Questions for a Binder Against a TrkA Family Potassium Uptake Protein

The target is a bacterial TrkA family potassium uptake protein, shown here as a sequence that may be one domain of it. Nothing here was measured in a laboratory: the structures and the effects on binding are all computational predictions.

Target sequence: MSAASASSRWRRSSRCRRAIPPSAIQRRNRLSAEKAKPAPPVMVIGLGRFGSAVARSLTRVGHEVLGVDQDMAVVQSLSEELTHVVQADTTNPIALKKLGAGDMEHAVVGIGSDIEASVLTVVALADAGCRDIWAKAVNANHGRILERVGATHVVFPEAEMGERVAHMVTGKMIDFIQFDDDFAIVKTRVPRFMAGKTLLQTDVRKAHGVTIVGVKRPREPFIHAIPDTVVYLSDLLIVSGATDAVERFAALT
Starting design, the first reference: MSLEEKIAAYRASGGELPYDLLLELLKSGSPEARAALREFIENPDEDYDDIEAFIEAVEEFRRAR

Co-folded model of the target and the binder:
């Protein structure tokens, strides 16, 4: 969870410039000199598997969380784990306003199976004045609707995890992170052709279109890769490049 | 026709859901109306942009609230 994504708090008009723009670096530096700032509160609506996981993770890192679900059994099951958990029909804008949605900068809508309820909840949050609305979508059409009615971020947890698992299930990639623009960073084993050679000697950037960012030796800390770094079959590599190039490189291991 | 009868007719026909019925379903908010909306969103007609029609109905409903 990144403070850089919380820009809505300081943007009341796109044409107005703030006298001192907030920066994550300045806030972090000041926190080291003073008491840590409390993490902003987050409303999490729909406490199924996705929503409850988000709520628990936010709580673990120090956010105050208001969890909301229409099912009292779900509310009761989470009452000792979250700061506040309440039962409400969040498609009702009056109910959302009573819960303080207009004073919440951040909301997460984890409603999945009831697509209509998901959409109406986002409408009600946006109309209440919540500016940073994250919503789970179960398919492309759901996501399209959510964006059009006021969601600022739409996530597809099952599709995203499925893609990550697919890259790892072959045993060639140990970890995989993909960025927009089809760029990936992965952890792999060392291909045999590189064993015992410096990274300069292997010239993998030219030959394979990837960059070796780091090397992890057994029982040693991770190190940054430099041209003189020698790699052995027992090492792990951190590799970056276009997703297809990284996939082709990993297949050599 | 009652709202329940309109929903039954839509389901029996297997046809497209009329725009005015979309608005009526949104205004009702009943469990049966919500289920019908969910069915519509999950089974869009590829020849008509049912998702855009639903978005338009939501925006009209939103303005009326």
């Amino acid at each position: 969870m990144s403070a850089a994504s919380a820009s809505s708090r300081w943007r009341r008009s796109s044409r107005c410039r703030r006298a001192i723009p907030p920066s994550a670096i300045q806030r972090r530096n000041r926190l080291s000199a003073e008491k840590a700032k409390p993490a902003p509160p987050v409303m999490v609506i729909g406490l199924g598997r996705f929503g409850s996981a988000v709520a628990r993770s936010l709580t673990r890192v120090g956010h105050e969380v208001l969890g909301v679900d229409q099912d009292m059994a779900v509310v009761q099951s989470l009452s000792e784990e979250l700061t506040h958990v309440v039962q409400a029909d969040t498609t009702n804008p009056i109910a959302l306003k009573k819960l303080g949605a207009g004073d919440m900068e951040h909301a997460v809508v984890g409603i999945g199976s009831d697509i209509e309820a998901s959409v109406l909840t986002v409408v009600a949050l946006a109309d209440a004045g919540c500016r940073d609305i994250w919503a789970k979508a179960v398919n492309a059409n759901h996501g399209r609707i959510l964006e059009r009615v006021g969601a600022t971020h739409v996530v597809f947890p099952e599709a995203e995890m499925g893609e990550r698992v697919a890259h790892m299930v072959t045993g060639k990639m140990i970890d995989f992170i993909q960025f927009d623009d089809d760029f990936a960073i992965v952890k792999t084993r060392v291909p045999r052709f590189m064993a015992g050679k410096t990274l300069l000697q292997t010239d993998v950037r030219k030959a394979h279109g990837v960059t070796i960012v780091g090397v992890k030796r057994p029982r040693e800390p991770f190190i940054h890769a430099i041209p003189d770094t020698v790699v052995y079959l027992s090492d792990l590599l951190i590799v970056s490049g276009a997703t297809d190039a990284v996939e082709r490189f990993a297949a050599l291991t | 026709m009652s709202l329940e009868e309109k929903i039954a007719a839509y389901r029996a026909s297997g046809g497209e859901l009329p725009y005015d019925l979309l608005l009526e379903l949104l205004k009702s908010g009943s469990p049966e109306a919500r289920a019908a909306l969910r069915e519509f969103i999950e089974n869009p007609d590829e020849d008509y942009d049912d998702i855009e029609a639903f978005i338009e109905a939501v925006e009209e409903f939103r303005r009326a609230r």

What happens when R34K and D50S are made together? R34, on the binder's helix 3, hydrogen-bonds to the target's T91 and packs against T91 and E116. D50, on helix 4, has no steady target contact.
Result: the pair is predicted to weaken binding greatly, so the reference stays. K34 now pairs with the target's D114, S50 touches nothing steadily, and the binder shifts. The salt bridges from R38 to D114 and from D49 to R144 disappear. Because position 34 keeps its positive charge, the contacts do not settle the cause.

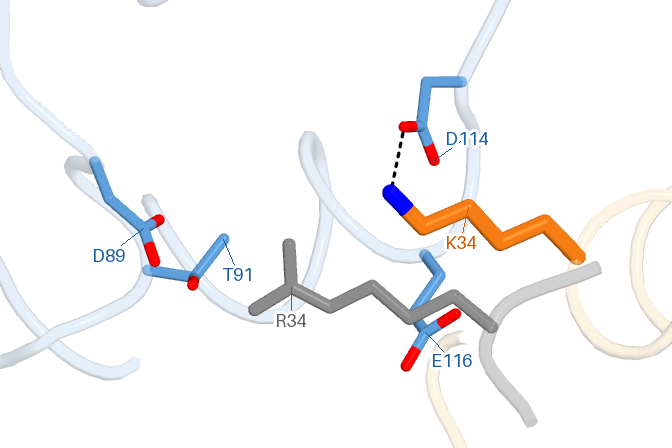
Close-up of R34K, with the old side chain gray, the new one orange and the target's D89, T91, D114 and E116 blue. Each close-up shows one of several predicted models, with close polar atoms joined by dashes; the text follows the consensus of the predictions, so the two can differ.

Next, G15E and E42L. G15 sits in a loop without steady target contact, while E42, on helix 3, packs against the target's I115. Does a greasy side chain suit that spot better than an acid?
Result: this round is computed to be strongly unfavorable, and the reference is kept. The model finds no reliable placement for the variant, so its new contacts cannot be read. Leucine should suit I115, but G15E came with it, and the two effects cannot be separated.

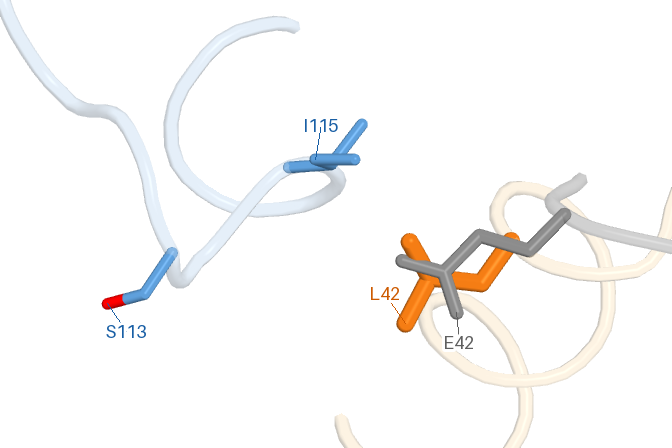
Close-up of E42L, with the target's S113 and I115.

What if two helix 4 contacts change at once, through I51T and R62F? I51 packs on the target's N141, R144 and I145. R62 packs on V123 and D127, forms a salt bridge with D127 and hydrogen-bonds to the backbone of V149.
Result: binding is predicted to weaken greatly, and neither replacement is carried forward. The predicted pose is too uncertain to show what T51 and F62 touch. A likely reason is that phenylalanine has no charge to offer D127, though I51T may share the blame.

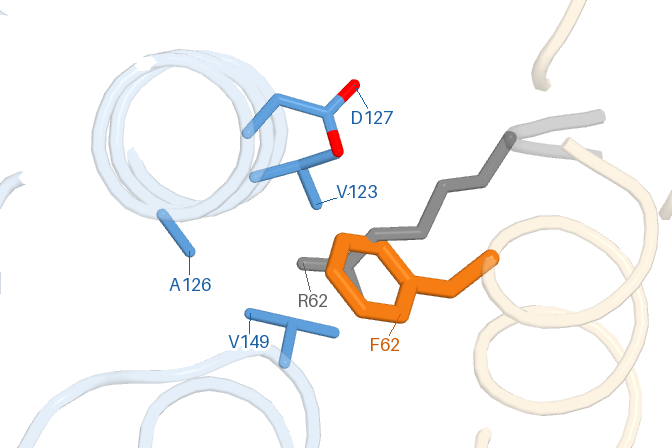
Close-up of R62F, with the target's V123, A126, D127 and V149.

Could tyrosine, aromatic but also polar, serve better at that place? This round combines F54L with R62Y. F54, on helix 4, packs on the target's I145, and R62 has the contacts just described.
Result: it is computed to be highly unfavorable, so the reference does not move. Again the modelled complex is unreliable. Tyrosine can hydrogen-bond but normally carries no positive charge, which may matter beside D127; the part played by F54L is unknown.

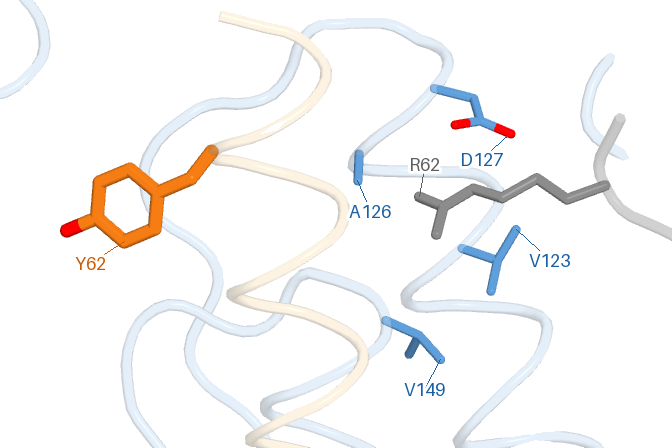
Close-up of R62Y, the variant laid onto the earlier design's pose, with the target's V123, A126, D127 and V149.

Now consider L17G and F61R. L17 lies in a loop with no steady target contact, and F61, on helix 4, only grazes the target's L120. Is there room for a charge at 61?
Result: the pair is predicted to weaken binding by a large margin, and the reference remains. No dependable contacts emerge for either residue. Arginine's charge is a poor match for greasy L120, but L17G could also be harmful, perhaps within the binder itself.

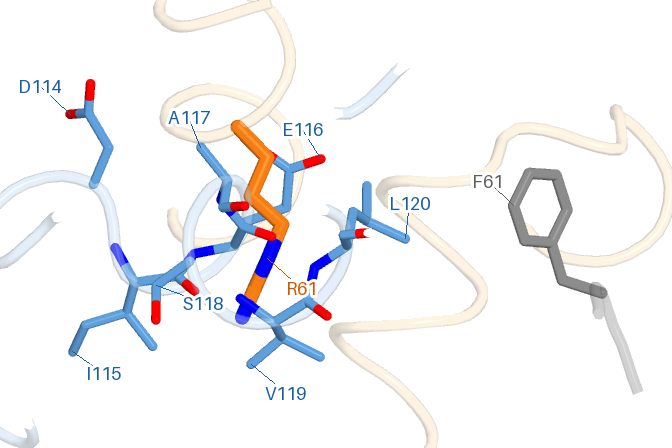
Close-up of F61R, the variant laid onto the earlier design's pose, with the target's D114, I115, E116, A117, S118, V119 and L120.

Would lysine fare differently at 61 if I55T came along? I55, on helix 4, packs on the target's I145 and R148, while F61 still has its light touch on L120.
Result: this too is computed to be strongly unfavorable and is set aside. The variant's position cannot be trusted, so its contacts stay unknown. Threonine is smaller and more polar than isoleucine, and lysine puts a charge near L120; either change could plausibly cost binding.

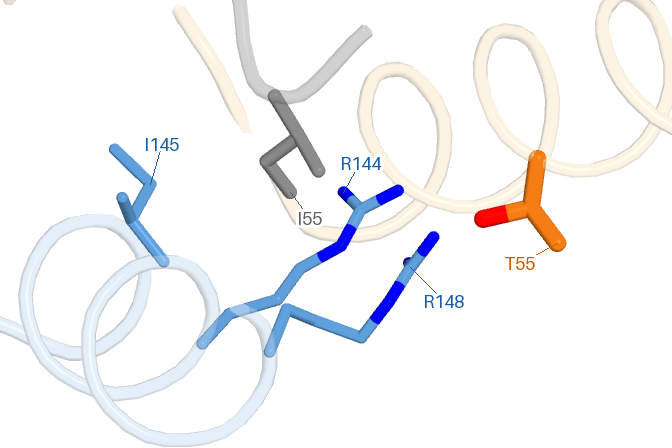
Close-up of I55T, the variant laid onto the earlier design's pose, with the target's R144, I145 and R148.

What if E42L returns, this time with E46T? E42 packs on the target's I115, and E46, in the loop between helices 3 and 4, has no steady contact.
Result: the pair is predicted to strengthen binding and becomes the new reference. L42 still packs on I115, and T46 lightly meets N141. The binder shifts: L26 gains packing on E116, and R34 trades its hydrogen bond to T91 for a salt bridge with D114. R38 loses its salt bridge to D114 and D49 its own to R144, so those losses need not be ruinous. A greasy partner for I115 may help, but neither replacement is isolated.

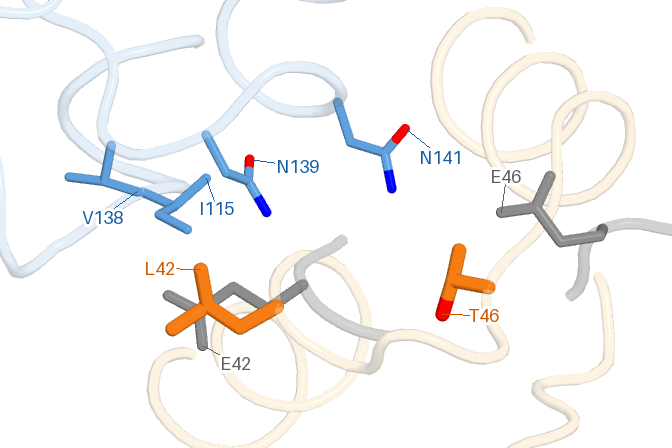
Close-up of E42L and E46T, the old binder laid onto the new pose, with the target's I115, V138, N139 and N141.

With that reference, what do E59D and F61D do? E59, on helix 4, lightly touches the target's V149, and F61 now packs on L120.
Result: binding is predicted to weaken greatly, and the reference holds. The modelled placement is not dependable. E59D only shortens an acid, whereas F61D swaps an aromatic ring for a charge facing L120, so the latter is the likelier culprit, though this is unproven.

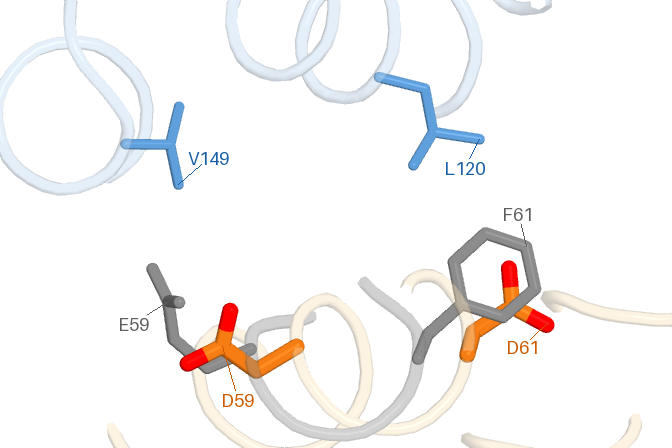
Close-up of F61D and E59D, with the target's L120 and V149.

Does position 34 need its charge? Here R34V is joined by Y48F. R34 packs on the target's D114 and E116 and forms a salt bridge with D114. Y48, at the start of helix 4, packs on R144 and hydrogen-bonds to it through its own backbone.
Result: the round is computed to be very unfavorable, leaving the reference in place. There is no trustworthy view of the new contacts. Valine cannot form a salt bridge with D114, a plausible reason, although Y48F is not cleared.

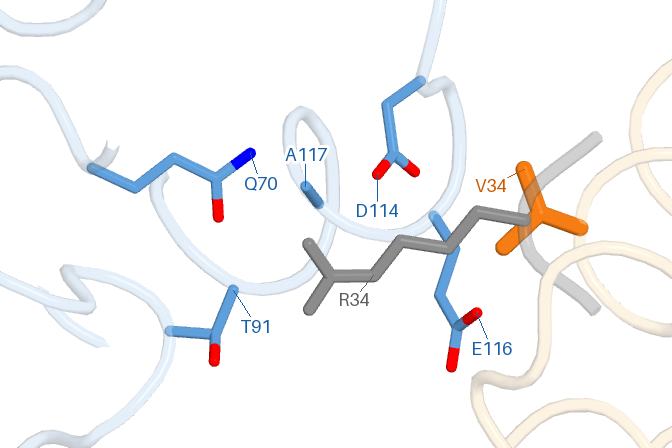
Close-up of R34V, with the target's Q70, T91, D114, E116 and A117.

And what if a charge is reversed, with R38E alongside F61W? R38, on helix 3, hydrogen-bonds to the backbone of the target's S113 and packs on S113 and I115. F61 packs on L120.
Result: a large loss of binding is predicted, and the reference is unchanged. The binder shifts; E38 still packs on I115 but loses the link to S113, while W61 keeps its packing on L120. An acid near the target's D114 probably invites repulsion, though F61W is not ruled out.

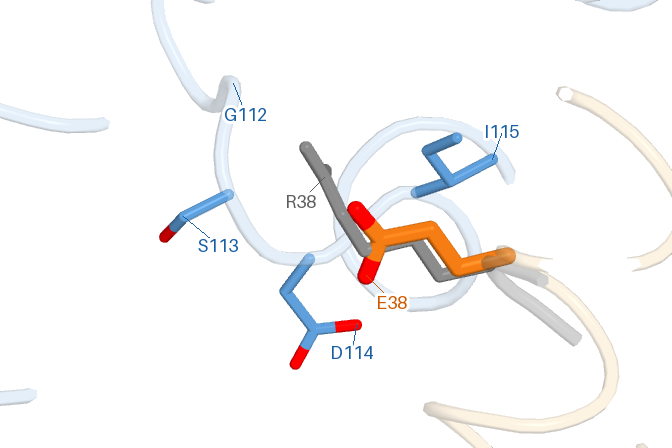
Close-up of R38E, with the target's G112, S113, D114 and I115.

How much side chain does position 42 need? Take L42A with F61R. L42 packs on the target's I115, and F61 on L120.
Result: the pair is computed to be strongly unfavorable and goes no further. The model gives no clear account of where A42 and R61 lie. Alanine offers I115 much less surface, and arginine brings a charge to L120; the round cannot apportion the damage.

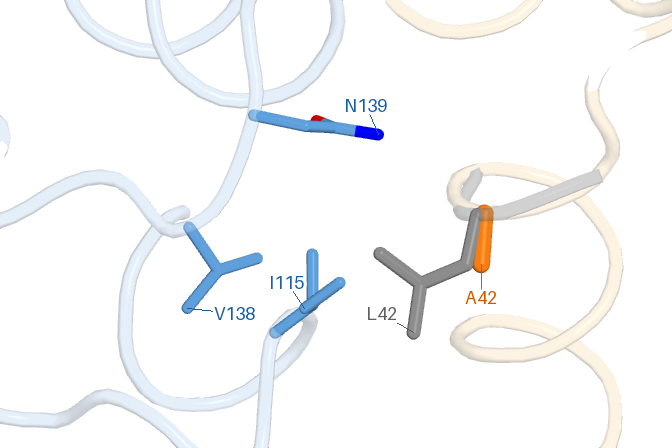
Close-up of L42A, the variant laid onto the earlier design's pose, with the target's I115, V138 and N139.

Can R34K work in this new setting, paired with L42M? R34 packs on the target's D114 and E116 with a salt bridge to D114, and L42 packs on I115.
Result: yes, by prediction; binding is expected to strengthen, and the pair forms the new reference. K34 makes salt bridges with both D114 and E116. M42 lightly touches I115, V138 and N139, while I41 gives up its packing on N141. Lysine's charge suits the two acids, but the gain belongs to the pair.

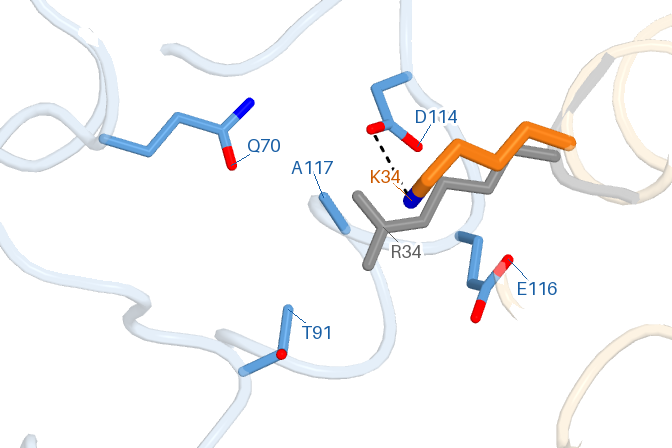
Close-up of R34K, with the target's Q70, T91, D114, E116 and A117.

Would an acid at 48 help by meeting the target's R144? The replacements are M42A and Y48D. M42 has light contacts with I115, V138 and N139; Y48 packs on R144 and has its backbone hydrogen bond there.
Result: the pair is predicted to weaken binding, less drastically than many others, and the reference stays. D48 does form a salt bridge with R144, but E52 loses its own to the same residue, and K34 loses the one to E116. A42 only grazes N139. One new charge pair may simply not repay the others lost.

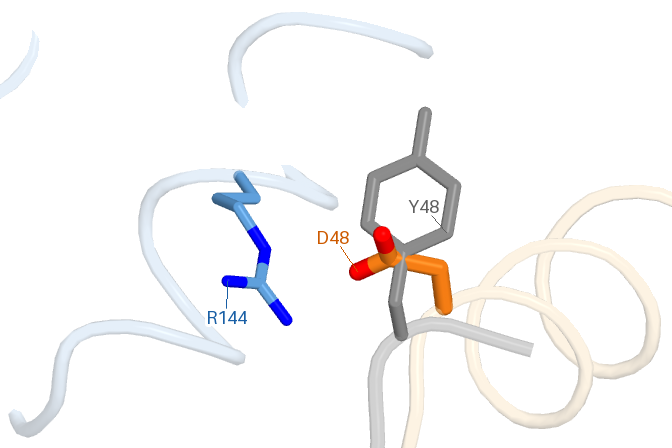
Close-up of Y48D, with the target's R144.

Do more contacts mean a better binder? Consider I51N and R62Y. I51 packs on the target's N141, R144 and I145; R62 packs on V123 and forms a salt bridge with D127.
Result: the round is computed to be strongly unfavorable, so nothing is carried forward. Y62 packs on P93, L120, V123, A124 and D127 and hydrogen-bonds to D127, yet the salt bridge is gone. N51 keeps only I145, and Y48 and E52 lose their contacts with R144. Swapping greasy I51 for a polar residue may contribute, and the extra contacts at 62 do not compensate.

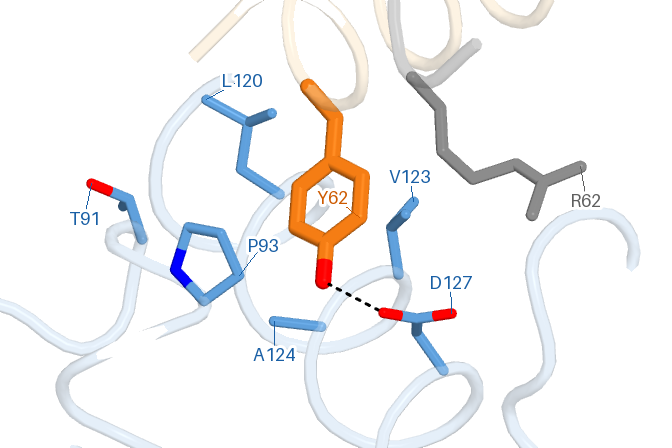
Close-up of R62Y, with the target's T91, P93, L120, V123, A124 and D127.

What about larger rings, in M42H and I51Y? M42 lightly touches the target's I115, V138 and N139, and I51 packs on N141, R144 and I145.
Result: binding is predicted to drop greatly, and the reference survives. The new contacts cannot be judged from so uncertain a pose. Tyrosine is much bulkier than isoleucine and may not fit at 51, while histidine is more polar than methionine; the pair leaves both possibilities open.

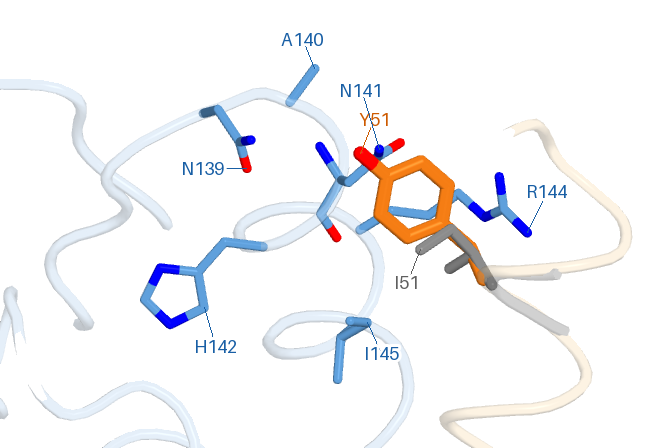
Close-up of I51Y, the variant laid onto the earlier design's pose, with the target's N139, A140, N141, H142, R144 and I145.

Is extra bulk welcome at I41F and T46I? I41, on helix 3, packs on the target's I115, H142 and I145, and its backbone hydrogen-bonds to N139. T46 lightly touches N141.
Result: this is computed to be highly unfavorable, and both replacements are dropped. No reliable arrangement appears. Phenylalanine is larger than isoleucine and may crowd its neighbors, but I46 also trades a polar side chain for a greasy one beside N141.

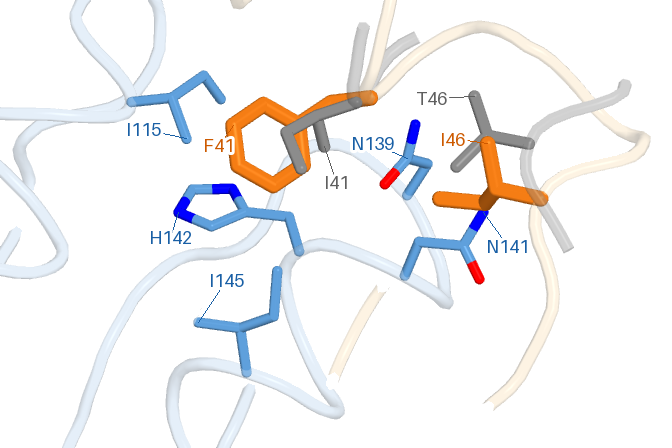
Close-up of I41F and T46I, with the target's I115, N139, N141, H142 and I145.

Can one greasy residue stand in for another? This round has L26A and I55L. L26, on helix 2, lightly touches the target's E116, and I55 packs on I145 and R148.
Result: a large weakening of binding is predicted, and the reference remains. The variant's contacts are unresolved. I55L keeps the greasy character but changes the shape, and L26A removes bulk; which matters more is unknown.

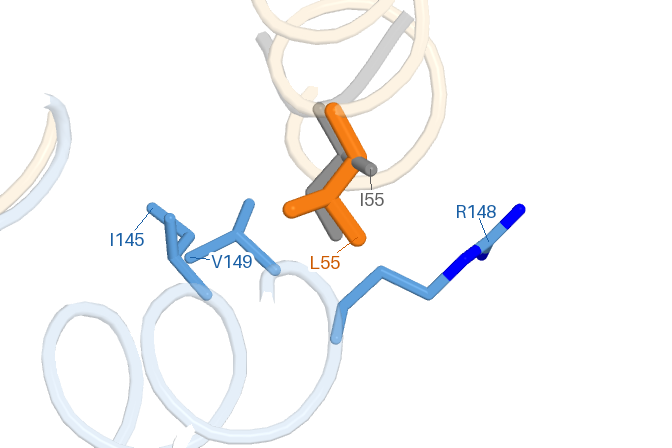
Close-up of I55L, with the target's I145, R148 and V149.

Finally, can residues away from the target matter? E16P changes a loop and L22M changes helix 2; neither old residue has steady target contact.
Result: the pair is predicted to strengthen binding and becomes the reference. P16 and M22 still make no steady contact, so the interface does not explain the gain. An effect on the binder's own shape is possible, since proline stiffens a chain, but neither replacement is tested alone.

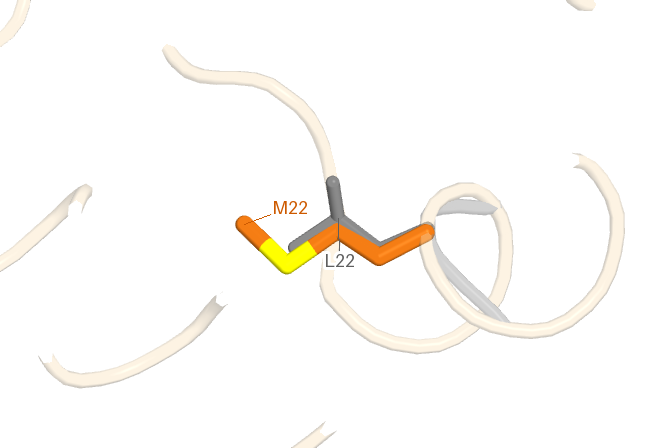
Close-up of L22M, where no target residue is close enough to be drawn.

The best design overall is therefore the one carrying E16P, L22M, R34K, E42M and E46T, computed to be far more favorable than the starting design.
Final design: MSLEEKIAAYRASGGPLPYDLMLELLKSGSPEAKAALREFIMNPDTDYDDIEAFIEAVEEFRRAR

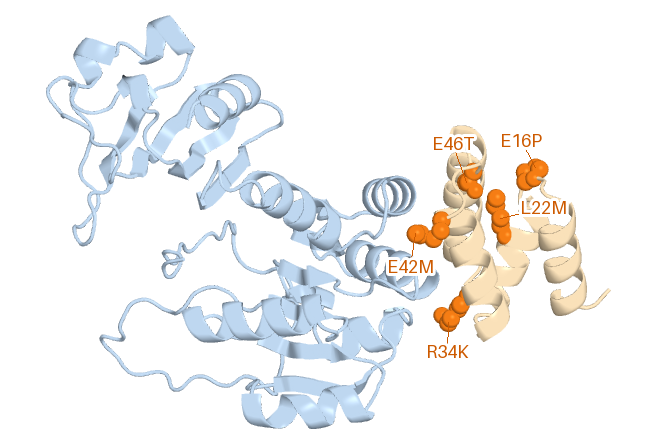
The whole final complex, target pale blue and binder pale orange, with the side chains that differ from the start as orange spheres.

What does this target want from a binder? The predictions favor a positive charge at 34, facing the target's D114 and E116; lysine appears in the best design, although R34K also appears in a losing pair. They favor keeping R38, near S113 and I115, and R62, beside D127: every replacement tried at either place loses, always with a partner. At 42, leucine and methionine each appear in a winning pair, while alanine and histidine appear only in losing ones, so a flexible greasy side chain near I115 looks sensible.

Along helices 3 and 4, the predictions favor keeping I41, I51 and I55 against the patch around I145, and F61 against L120. Charges at 61 always accompany large losses, and even tryptophan does so beside R38E. Y48 and E52 both engage R144, and a new acid at 48 may disturb that arrangement. What to avoid, then, is losing charge opposite the target's acids, placing acids near D114, and putting polar or oversized groups on the greasy patch. Since every round changes two residues, these remain leanings, best tested one replacement at a time.